# Designing a minibinder against aggrecan core protein

The target is aggrecan core protein from Actinopteri.

Target sequence: MKRPSGTKNGEVFHSSVPDKMSLATASTHCHSLGAQLATVGQLYLAWQAGLDRCDPGWLADGSARYPINAPRRNCGGDEPAGVRTVYGNANRTGAPDTADLYDAFCYRGTHFGR

Starting binder sequence: SPPSEWEEEILEAQLERLFDLFEEYRPRYAERNGGNPAAMRAFNRLMDRSMDEFMEINDAEGRDAFIDRMEAVLERMVAEAEQ

Here is the predicted structure of the unmutated complex.
């Protein structure tokens, strides 16, 4: 069975709520939308396809990342384009606490891929 | 005709392999250097640079070769930290 080109690989999207979310809440949030937290690989592919979002979001691996297509001062400072990582410490080490509040990157598979 | 879906699936799988490779070595490297902040900063920088470089490789064979070379680099880093 063949699907339309734009829906074959699924969709990665940034999703937010006013108060932002812990990792656990972000996972539940994606599920409530018929999706699941995106993997790092899925986010990289979405970034390569043009996704640009400075607001960090949780991923399935428990990391928080933001995909950017150009350096911006309010978005990682001098960080080059790519999928950049939020670190728990200013010295670029450690992971964020899973209770910290970020948005979510959700992945929703195609209709036949659920 | 060769489907773009097939190419994206291969790339996605290779991306996940490379990411998983770094995450496999991260705790091993941290254990060897006692979680030294400078060492872990360098590891994180290597990961970012490697992922960026990986995305510039346009063929599956080249990506597989890159992952193999990165595994050797990571093995050497852990081995040297043991000294």
């Amino acid at each position: 069975m063949k699907r339309p080109s734009g829906t074959k690989n699924g969709e990665v999207f940034h999703s937010s709520v006013p108060d932002k979310m812990s990792l656990a809440t972000a996972s539940t949030h994606c599920h409530s939308l018929g999706a699941q937290l995106a993997t790092v690989g899925q986010l990289y592919l979405a970034w390569q396809a043009g996704l640009d979002r400075c607001d960090p979001g949780w991923l399935a691996d428990g990391s928080a990342r933001y995909p950017i297509n150009a350096p911006r001062r309010n978005c990682g400072g001098d960080e080059p384009a790519g999928v950049r990582t939020v670190y728990g410490n200013a010295n670029r080490t450690g992971a964020p606490d899973t209770a910290d509040l970020y948005d979510a990157f959700c992945y929703r598979g195609t209709h036949f891929g659920r | 005709s060769p489907p773009s879906e097939w190419e994206e699936e291969i790339l996605e799988a290779q991306l996940e392999r490379l990411f998983d490779l770094f995450e496999e070595y991260r705790p091993r490297y941290a254990e060897r250097n006692g979680g030294n902040p400078a060492a872990m900063r360098a590891f994180n920088r290597l990961m970012d640079r490697s992922m960026d470089e990986f995305m510039e490789i346009n063929d599956a064979e080249g990506r597989d070769a890159f992952i193999d070379r990165m595994e050797a680099v990571l093995e050497r880093m852990v081995a040297e930290a043991e000294q």

All structures here are predicted, and the effect of each mutation is inferred from computed models of the complex, not measured.

## The second helix and the amino terminus

What does M55F, an aromatic ring in the binder's second helix, do to the interface?

Result: Predicted affinity is lower. Met55 lies against the target's Tyr44, Trp47 and Gln48. Phe55 trades Trp47 for Leu45, the binder shifts, and its Asp52 loses a salt bridge to target Arg84. The rigid ring may fit less easily than a flexible chain. The starting design remains the parent sequence.

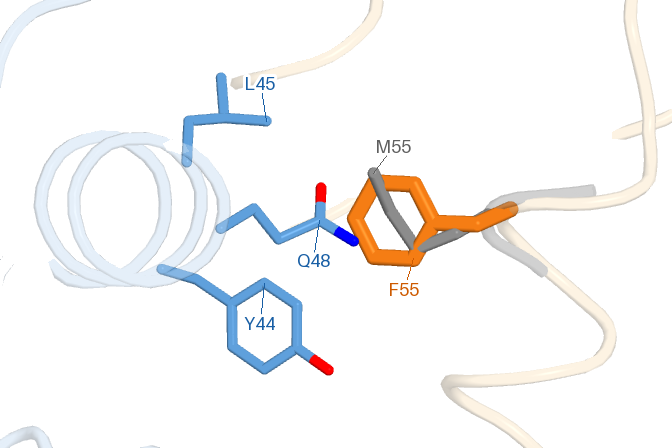
M55F beside target Tyr44, Leu45 and Gln48, with the old binder laid onto the new pose, the old side chain gray, the new one orange and target residues blue. The close-ups each come from a single predicted structure, whose polar contacts are dashed; the discussion ignores those that don't recur across predictions.

How does the binder respond to P3L in its amino-terminal loop together with D48N in the second helix?

Result: Predicted affinity is much higher, and this mutant becomes the parent sequence. Asp48 hydrogen-bonds to target Tyr87 but sits near the like-charged Glu79. Neutral Asn48 gives up both and just brushes target Pro80. Leu3 grazes target Lys8, where Pro3 has no steady contact. The binder also repositions, gaining hydrogen bonds to the target's Thr7 and Asn9 while losing those to Thr39 and Gly41. Relief of repulsion is a plausible cause, but neither mutation is tested alone.

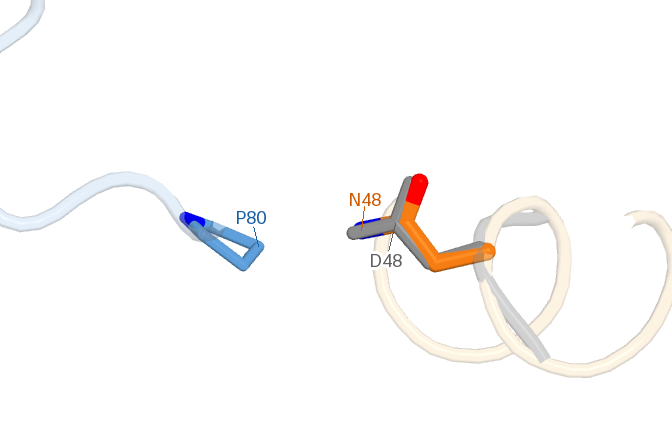
D48N near target Pro80, with the old binder laid onto the new pose.

## Along the first helix

What happens when E16N puts a shorter, neutral side chain in the first helix?

Result: The mutant has higher predicted affinity and is carried forward. In the parent sequence, Glu16 only rests against target Val40. Asn16 hydrogen-bonds to target Thr39 and the backbone of Gly41, recovering the links lost when the binder moved. Its short amide probably has the reach that this pose requires.

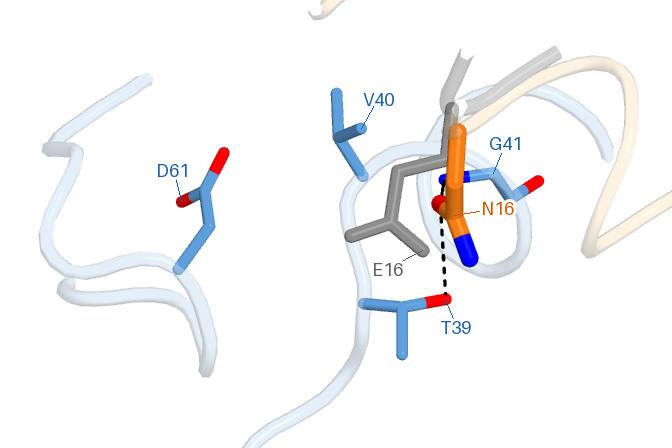
E16N among target Thr39, Val40, Gly41 and Asp61.

What comes of turning two more first-helix acids into amides, with E9N and E12Q?

Result: Predicted affinity is about the same, so the parent sequence stays. Binder position 9 goes from grazing target Asn9 to hydrogen-bonding with it. Gln12 keeps the glutamate's contacts with target Gln42 and Leu45 and adds a hydrogen bond to Gln42. Binder Glu8, however, loses its bond to target Asn9. Surface hydrogen bonds compete with water, so rearranging them may yield little.

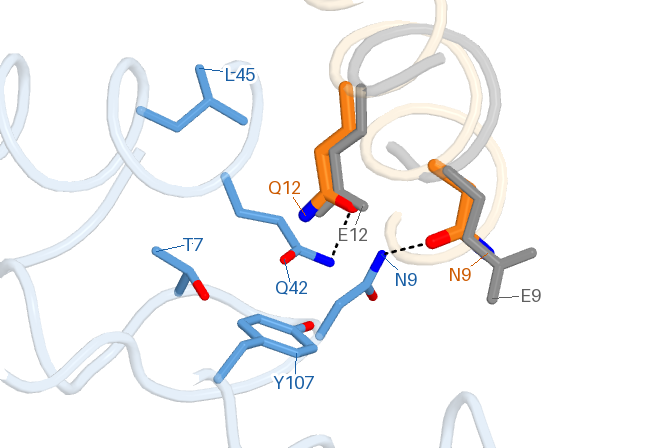
E12Q and E9N near target Thr7, Asn9, Gln42, Leu45 and Tyr107.

How does L15Y, further along the same helix, fare?

Result: Predicted affinity is far lower, and the mutant is set aside. Leu15 nestles against the target's Gly41, Tyr44 and Leu45. With tyrosine, the binder cannot be placed reliably, so its new contacts are unknown. A close fit to leucine's shape may be what this patch needs.

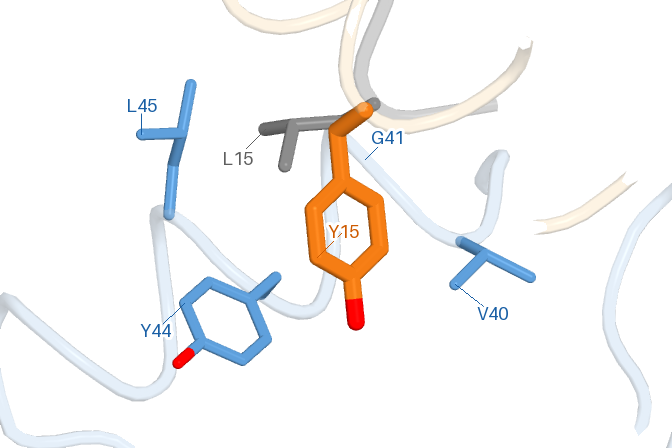
L15Y by target Val40, Gly41, Tyr44 and Leu45.

What follows from S1W at the binder's tip and R26I late in the first helix?

Result: This pair gives much lower predicted affinity and is dropped. Arg26 hydrogen-bonds to target Tyr87 and lies against it and Thr93. Ile26 cannot make that bond and only skims those residues and Arg92. Trp1 finds no steady partner, whereas Ser1 grazes target Lys8. Binder Glu23 gains a salt bridge to target Arg65, evidently not enough. Losing arginine may be the main cost, though the pairing leaves that open.

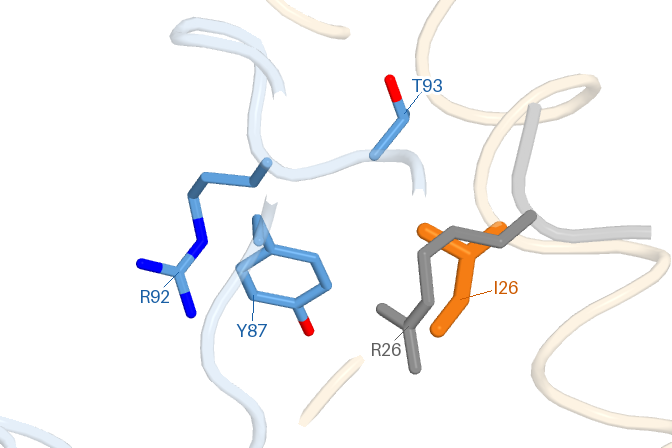
R26I beside target Tyr87, Arg92 and Thr93.

## The amino-terminal edge and the Tyr44 patch

What does a positive charge in the binder's opening loop, L3R, bring?

Result: There is no real change in predicted affinity, and Leu3 is retained. It has no steady contact in the current parent sequence. Arg3 makes a backbone hydrogen bond with target Lys8, while binder Glu8 again loses its bond to target Asn9. The side chain at this position seems to matter little.

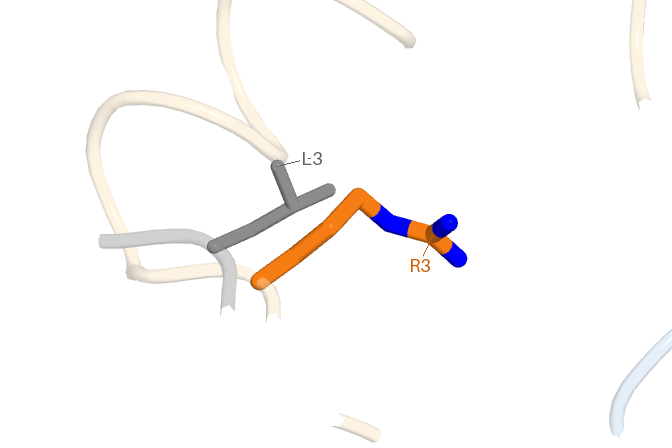
L3R, with no target residue close enough to be drawn.

What if two first-helix side chains are shortened, by E5D and L11A?

Result: Predicted affinity is sharply lower, so neither is kept. Asp5 preserves Glu5's backbone hydrogen bond with target Asn9 but no longer packs against it. Ala11 cannot reach target Leu45, which Leu11 covers, and binder Pro27 leaves target Thr93. Both mutations remove packing, and either could be responsible.

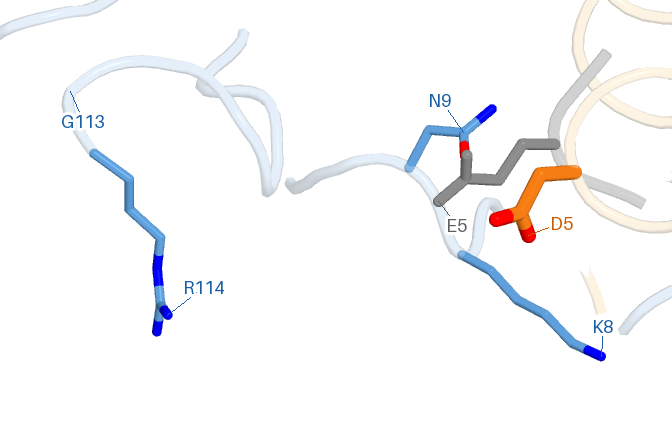
E5D near target Lys8, Asn9, Gly113 and Arg114.

How does the second helix take M55P?

Result: The mutant's predicted affinity is much lower, and methionine stays. Pro55 still touches target Tyr44 and Gln48, and binder Met51 adds a backbone hydrogen bond with Tyr44, so the contacts do not explain the loss. Proline lacks the backbone amide hydrogen that a helix uses, and may strain this one.

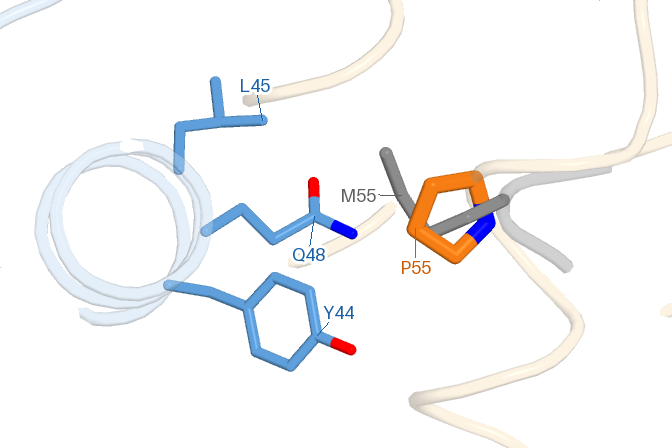
M55P against target Tyr44, Leu45 and Gln48.

What do E5M and A30E, at opposite ends of the first helix, do together?

Result: They leave predicted affinity far lower and are discarded. Met5 keeps Glu5's contacts with target Asn9 and also reaches His111. Ala30 lightly touches target Asn91 and Thr93, whereas Glu30 holds no steady contact. Elsewhere, binder Asn16 loses its bond to target Thr39, and binder Arg26 leaves Thr93. These losses may matter, but cannot be assigned to one mutation.

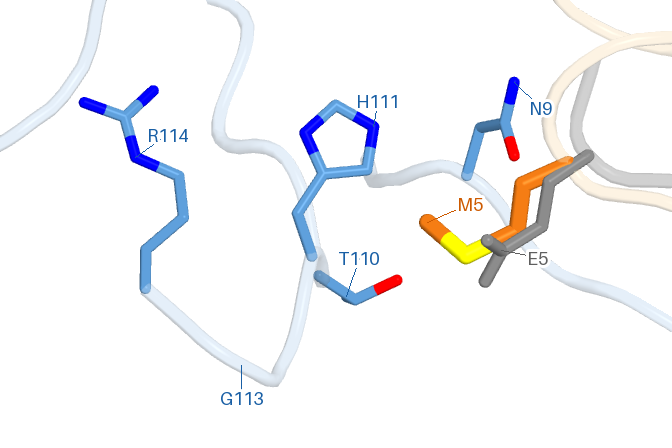
E5M near target Asn9, Thr110, His111, Gly113 and Arg114.

What about L15M, which exchanges one nonpolar binder side chain for another?

Result: Predicted affinity is again much lower, and leucine stays. As with tyrosine, no dependable binding arrangement emerges to replace Leu15's fit against target Gly41, Tyr44 and Leu45. Since even methionine fails to substitute, the site probably needs leucine's branched shape as well as its hydrophobicity.

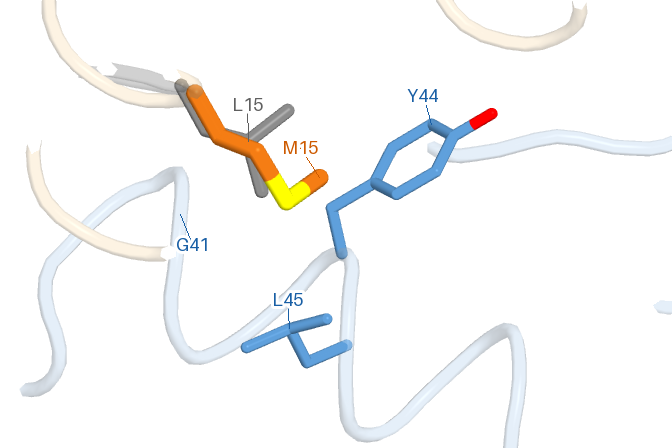
L15M by target Gly41, Tyr44 and Leu45.

## The first helix across Val40 and Gly41

How do F19M and E23P, a helical turn apart in the binder, affect the complex?

Result: Much lower predicted affinity rules out this mutant. Phe19 spans target Val40, Tyr44 and Arg65, while Met19 reaches only Val40. Pro23 loses Glu23's light contact with Arg65 and may bend the helix. The binder moves, and its Glu5 and Glu8 lose their hydrogen bonds with target Asn9. The missing ring and the proline are both plausible causes.

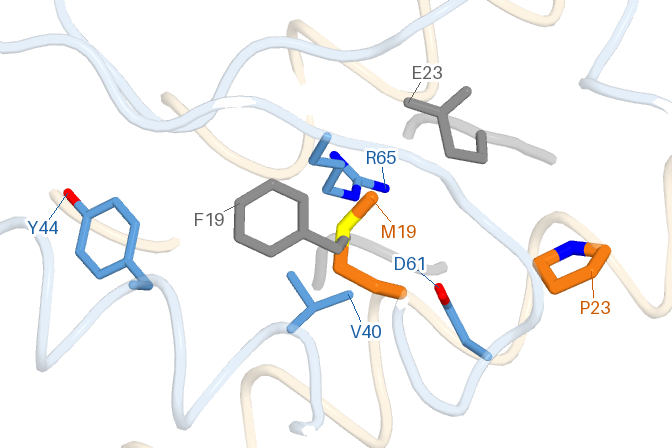
F19M and E23P near target Val40, Tyr44, Asp61 and Arg65.

What happens when E12V replaces a first-helix acid with a small nonpolar residue?

Result: Predicted affinity is higher, making this the new parent sequence. Glu12 lies on target Gln42 and Leu45, whereas Val12 sits on Gly41 and Gln42. Binder Glu5 gains contact with target Lys8, although binder Glu8 loses its bond to target Asn9. Glycine leaves the target's backbone open to close approach, which probably suits compact valine. Glutamine here, alongside E9N, brings no gain, so removing the charge may not suffice.

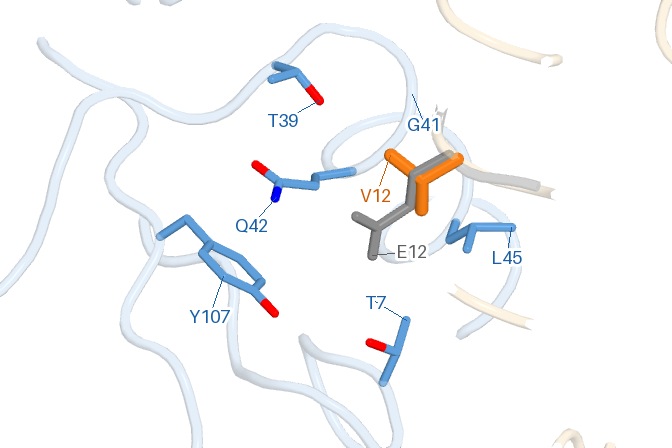
E12V near target Thr39, Gly41, Gln42 and Leu45.

What does F19S do on its own?

Result: It makes predicted affinity far lower, and Phe19 is retained. Ser19 touches target Val40 but cannot reach Tyr44 or Arg65, and binder Leu15 comes away from target Leu45. New contacts by binder Glu8 and Asn48 do not compensate. This single mutation suggests that the ring's broad surface matters in its own right.

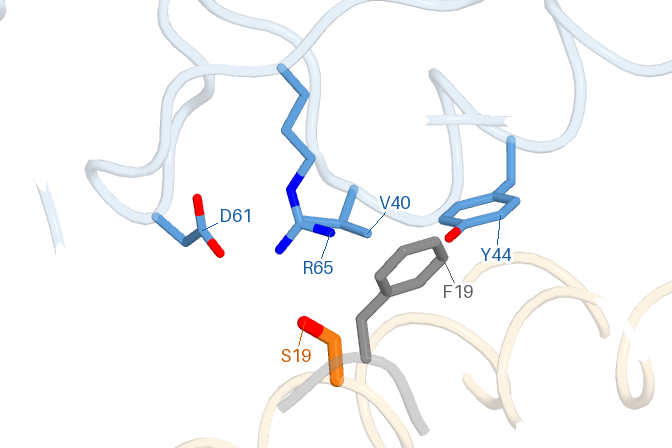
F19S facing target Val40, Tyr44, Asp61 and Arg65.

How do the larger side chains of E5R and R26W fare in the first helix?

Result: Predicted affinity is lower, and the parent sequence stands. Arg5 keeps Glu5's contacts and adds hydrogen bonds to target Thr110, His111 and the Lys8 backbone. Trp26 lies on target Tyr87 and Arg92 and bonds to the Arg92 backbone, but gives up Arg26's bond to Tyr87 and contact with Thr93. Target Arg65 leaves binder Phe19 and pairs with binder Glu23. Both mutants lacking Arg26 do worse, hinting at its value, though each carries a second mutation.

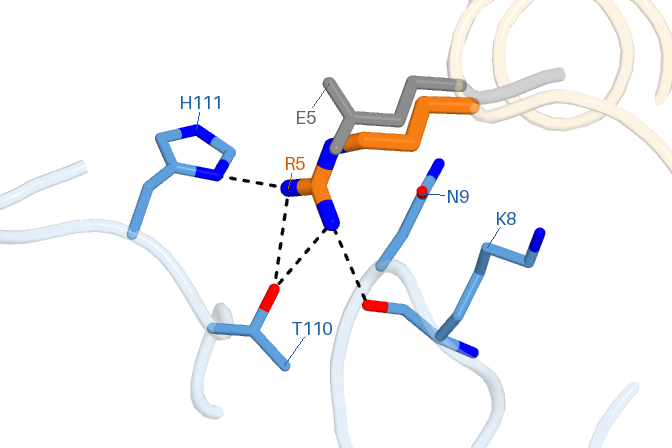
E5R near target Lys8, Asn9, Thr110 and His111.

Can a different polar group, N16H, take over at binder position 16?

Result: Predicted affinity is much lower with histidine, so asparagine stays. His16 merely leans on target Val40, losing Asn16's hydrogen bonds to Thr39 and the Gly41 backbone. Glutamate behaves similarly once the binder has repositioned, which suggests that precise geometry counts for more than polarity alone.

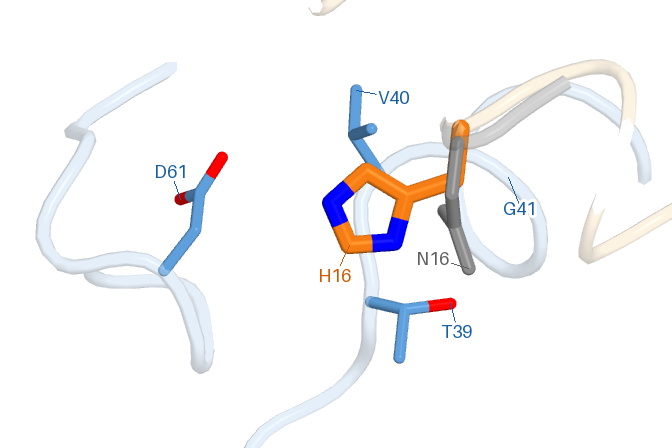
N16H among target Thr39, Val40, Gly41 and Asp61.

## The second helix beside Tyr44 and Tyr87

What is the effect of M51D, an acid in the second helix?

Result: The mutant has lower predicted affinity and is not kept. Both Met51 and Asp51 touch target Tyr44, so the change in partners explains nothing. A charged carboxylate is probably costly to strip of water beside an aromatic ring.

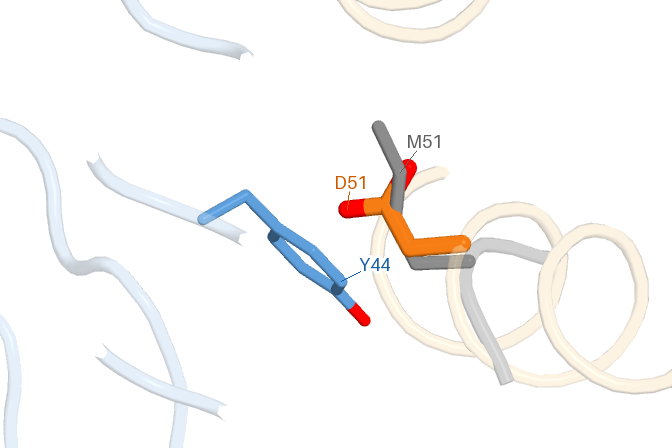
M51D against target Tyr44.

And what of M40Y and M51L, also in the second helix?

Result: Predicted affinity is essentially unchanged, so the parent sequence is retained. Met40 only skims target Asn91, Arg92 and Thr93. Tyr40 packs against target Glu79, Tyr87 and Arg92 and hydrogen-bonds to Glu79. Leu51 keeps the contact with target Tyr44, while binder Phe19 loses target Arg65. Leucine appears tolerated, though opposing effects could be cancelling.

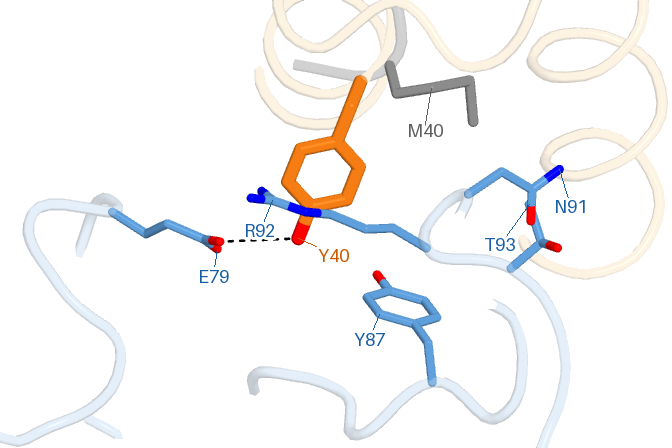
M40Y near target Glu79, Tyr87, Asn91, Arg92 and Thr93.

## The whole interface

The best design carries P3L, E12V, E16N and D48N. Its interface is modelled with confidence, and its predicted affinity is much higher than the starting design's.

Final binder sequence: SPLSEWEEEILVAQLNRLFDLFEEYRPRYAERNGGNPAAMRAFNRLMNRSMDEFMEINDAEGRDAFIDRMEAVLERMVAEAEQ

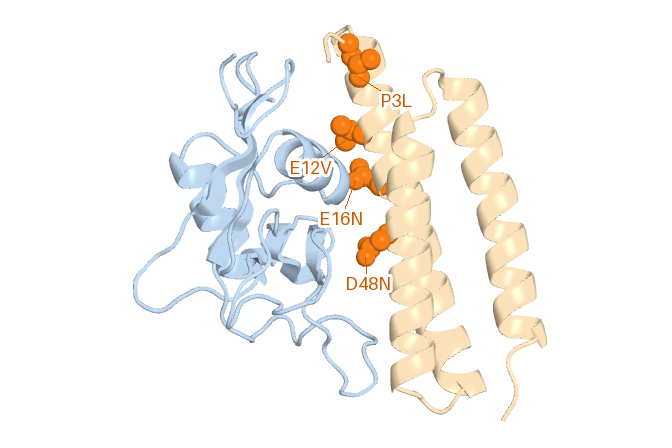
The final complex, with the target pale blue, the binder pale orange and the side chains that differ from the start as orange spheres.

The predictions favor a closely fitted nonpolar surface over the target's Val40, Gly41, Tyr44 and Leu45. On the binder, that means leucine at 15, a broad aromatic ring at 19, compact valine at 12, a nonpolar residue at 51 and flexible methionine at 55. Beside this patch, they favor asparagine at binder position 16, bonding to target Thr39 and the Gly41 backbone.

With less certainty, because these positions change only in pairs, they favor keeping binder Leu11 on target Leu45, binder Glu5 by target Lys8 and Asn9, and binder Arg26 on target Tyr87, with a neutral residue at binder position 48.

They argue against proline within the binder's helices, reshaping Leu15, shrinking Phe19, bulky rings at 16 or 55, and acids against target Tyr44 or, probably, near Glu79. Extra hydrogen bonds at the rim bring no clear predicted gain, so the central fit comes first.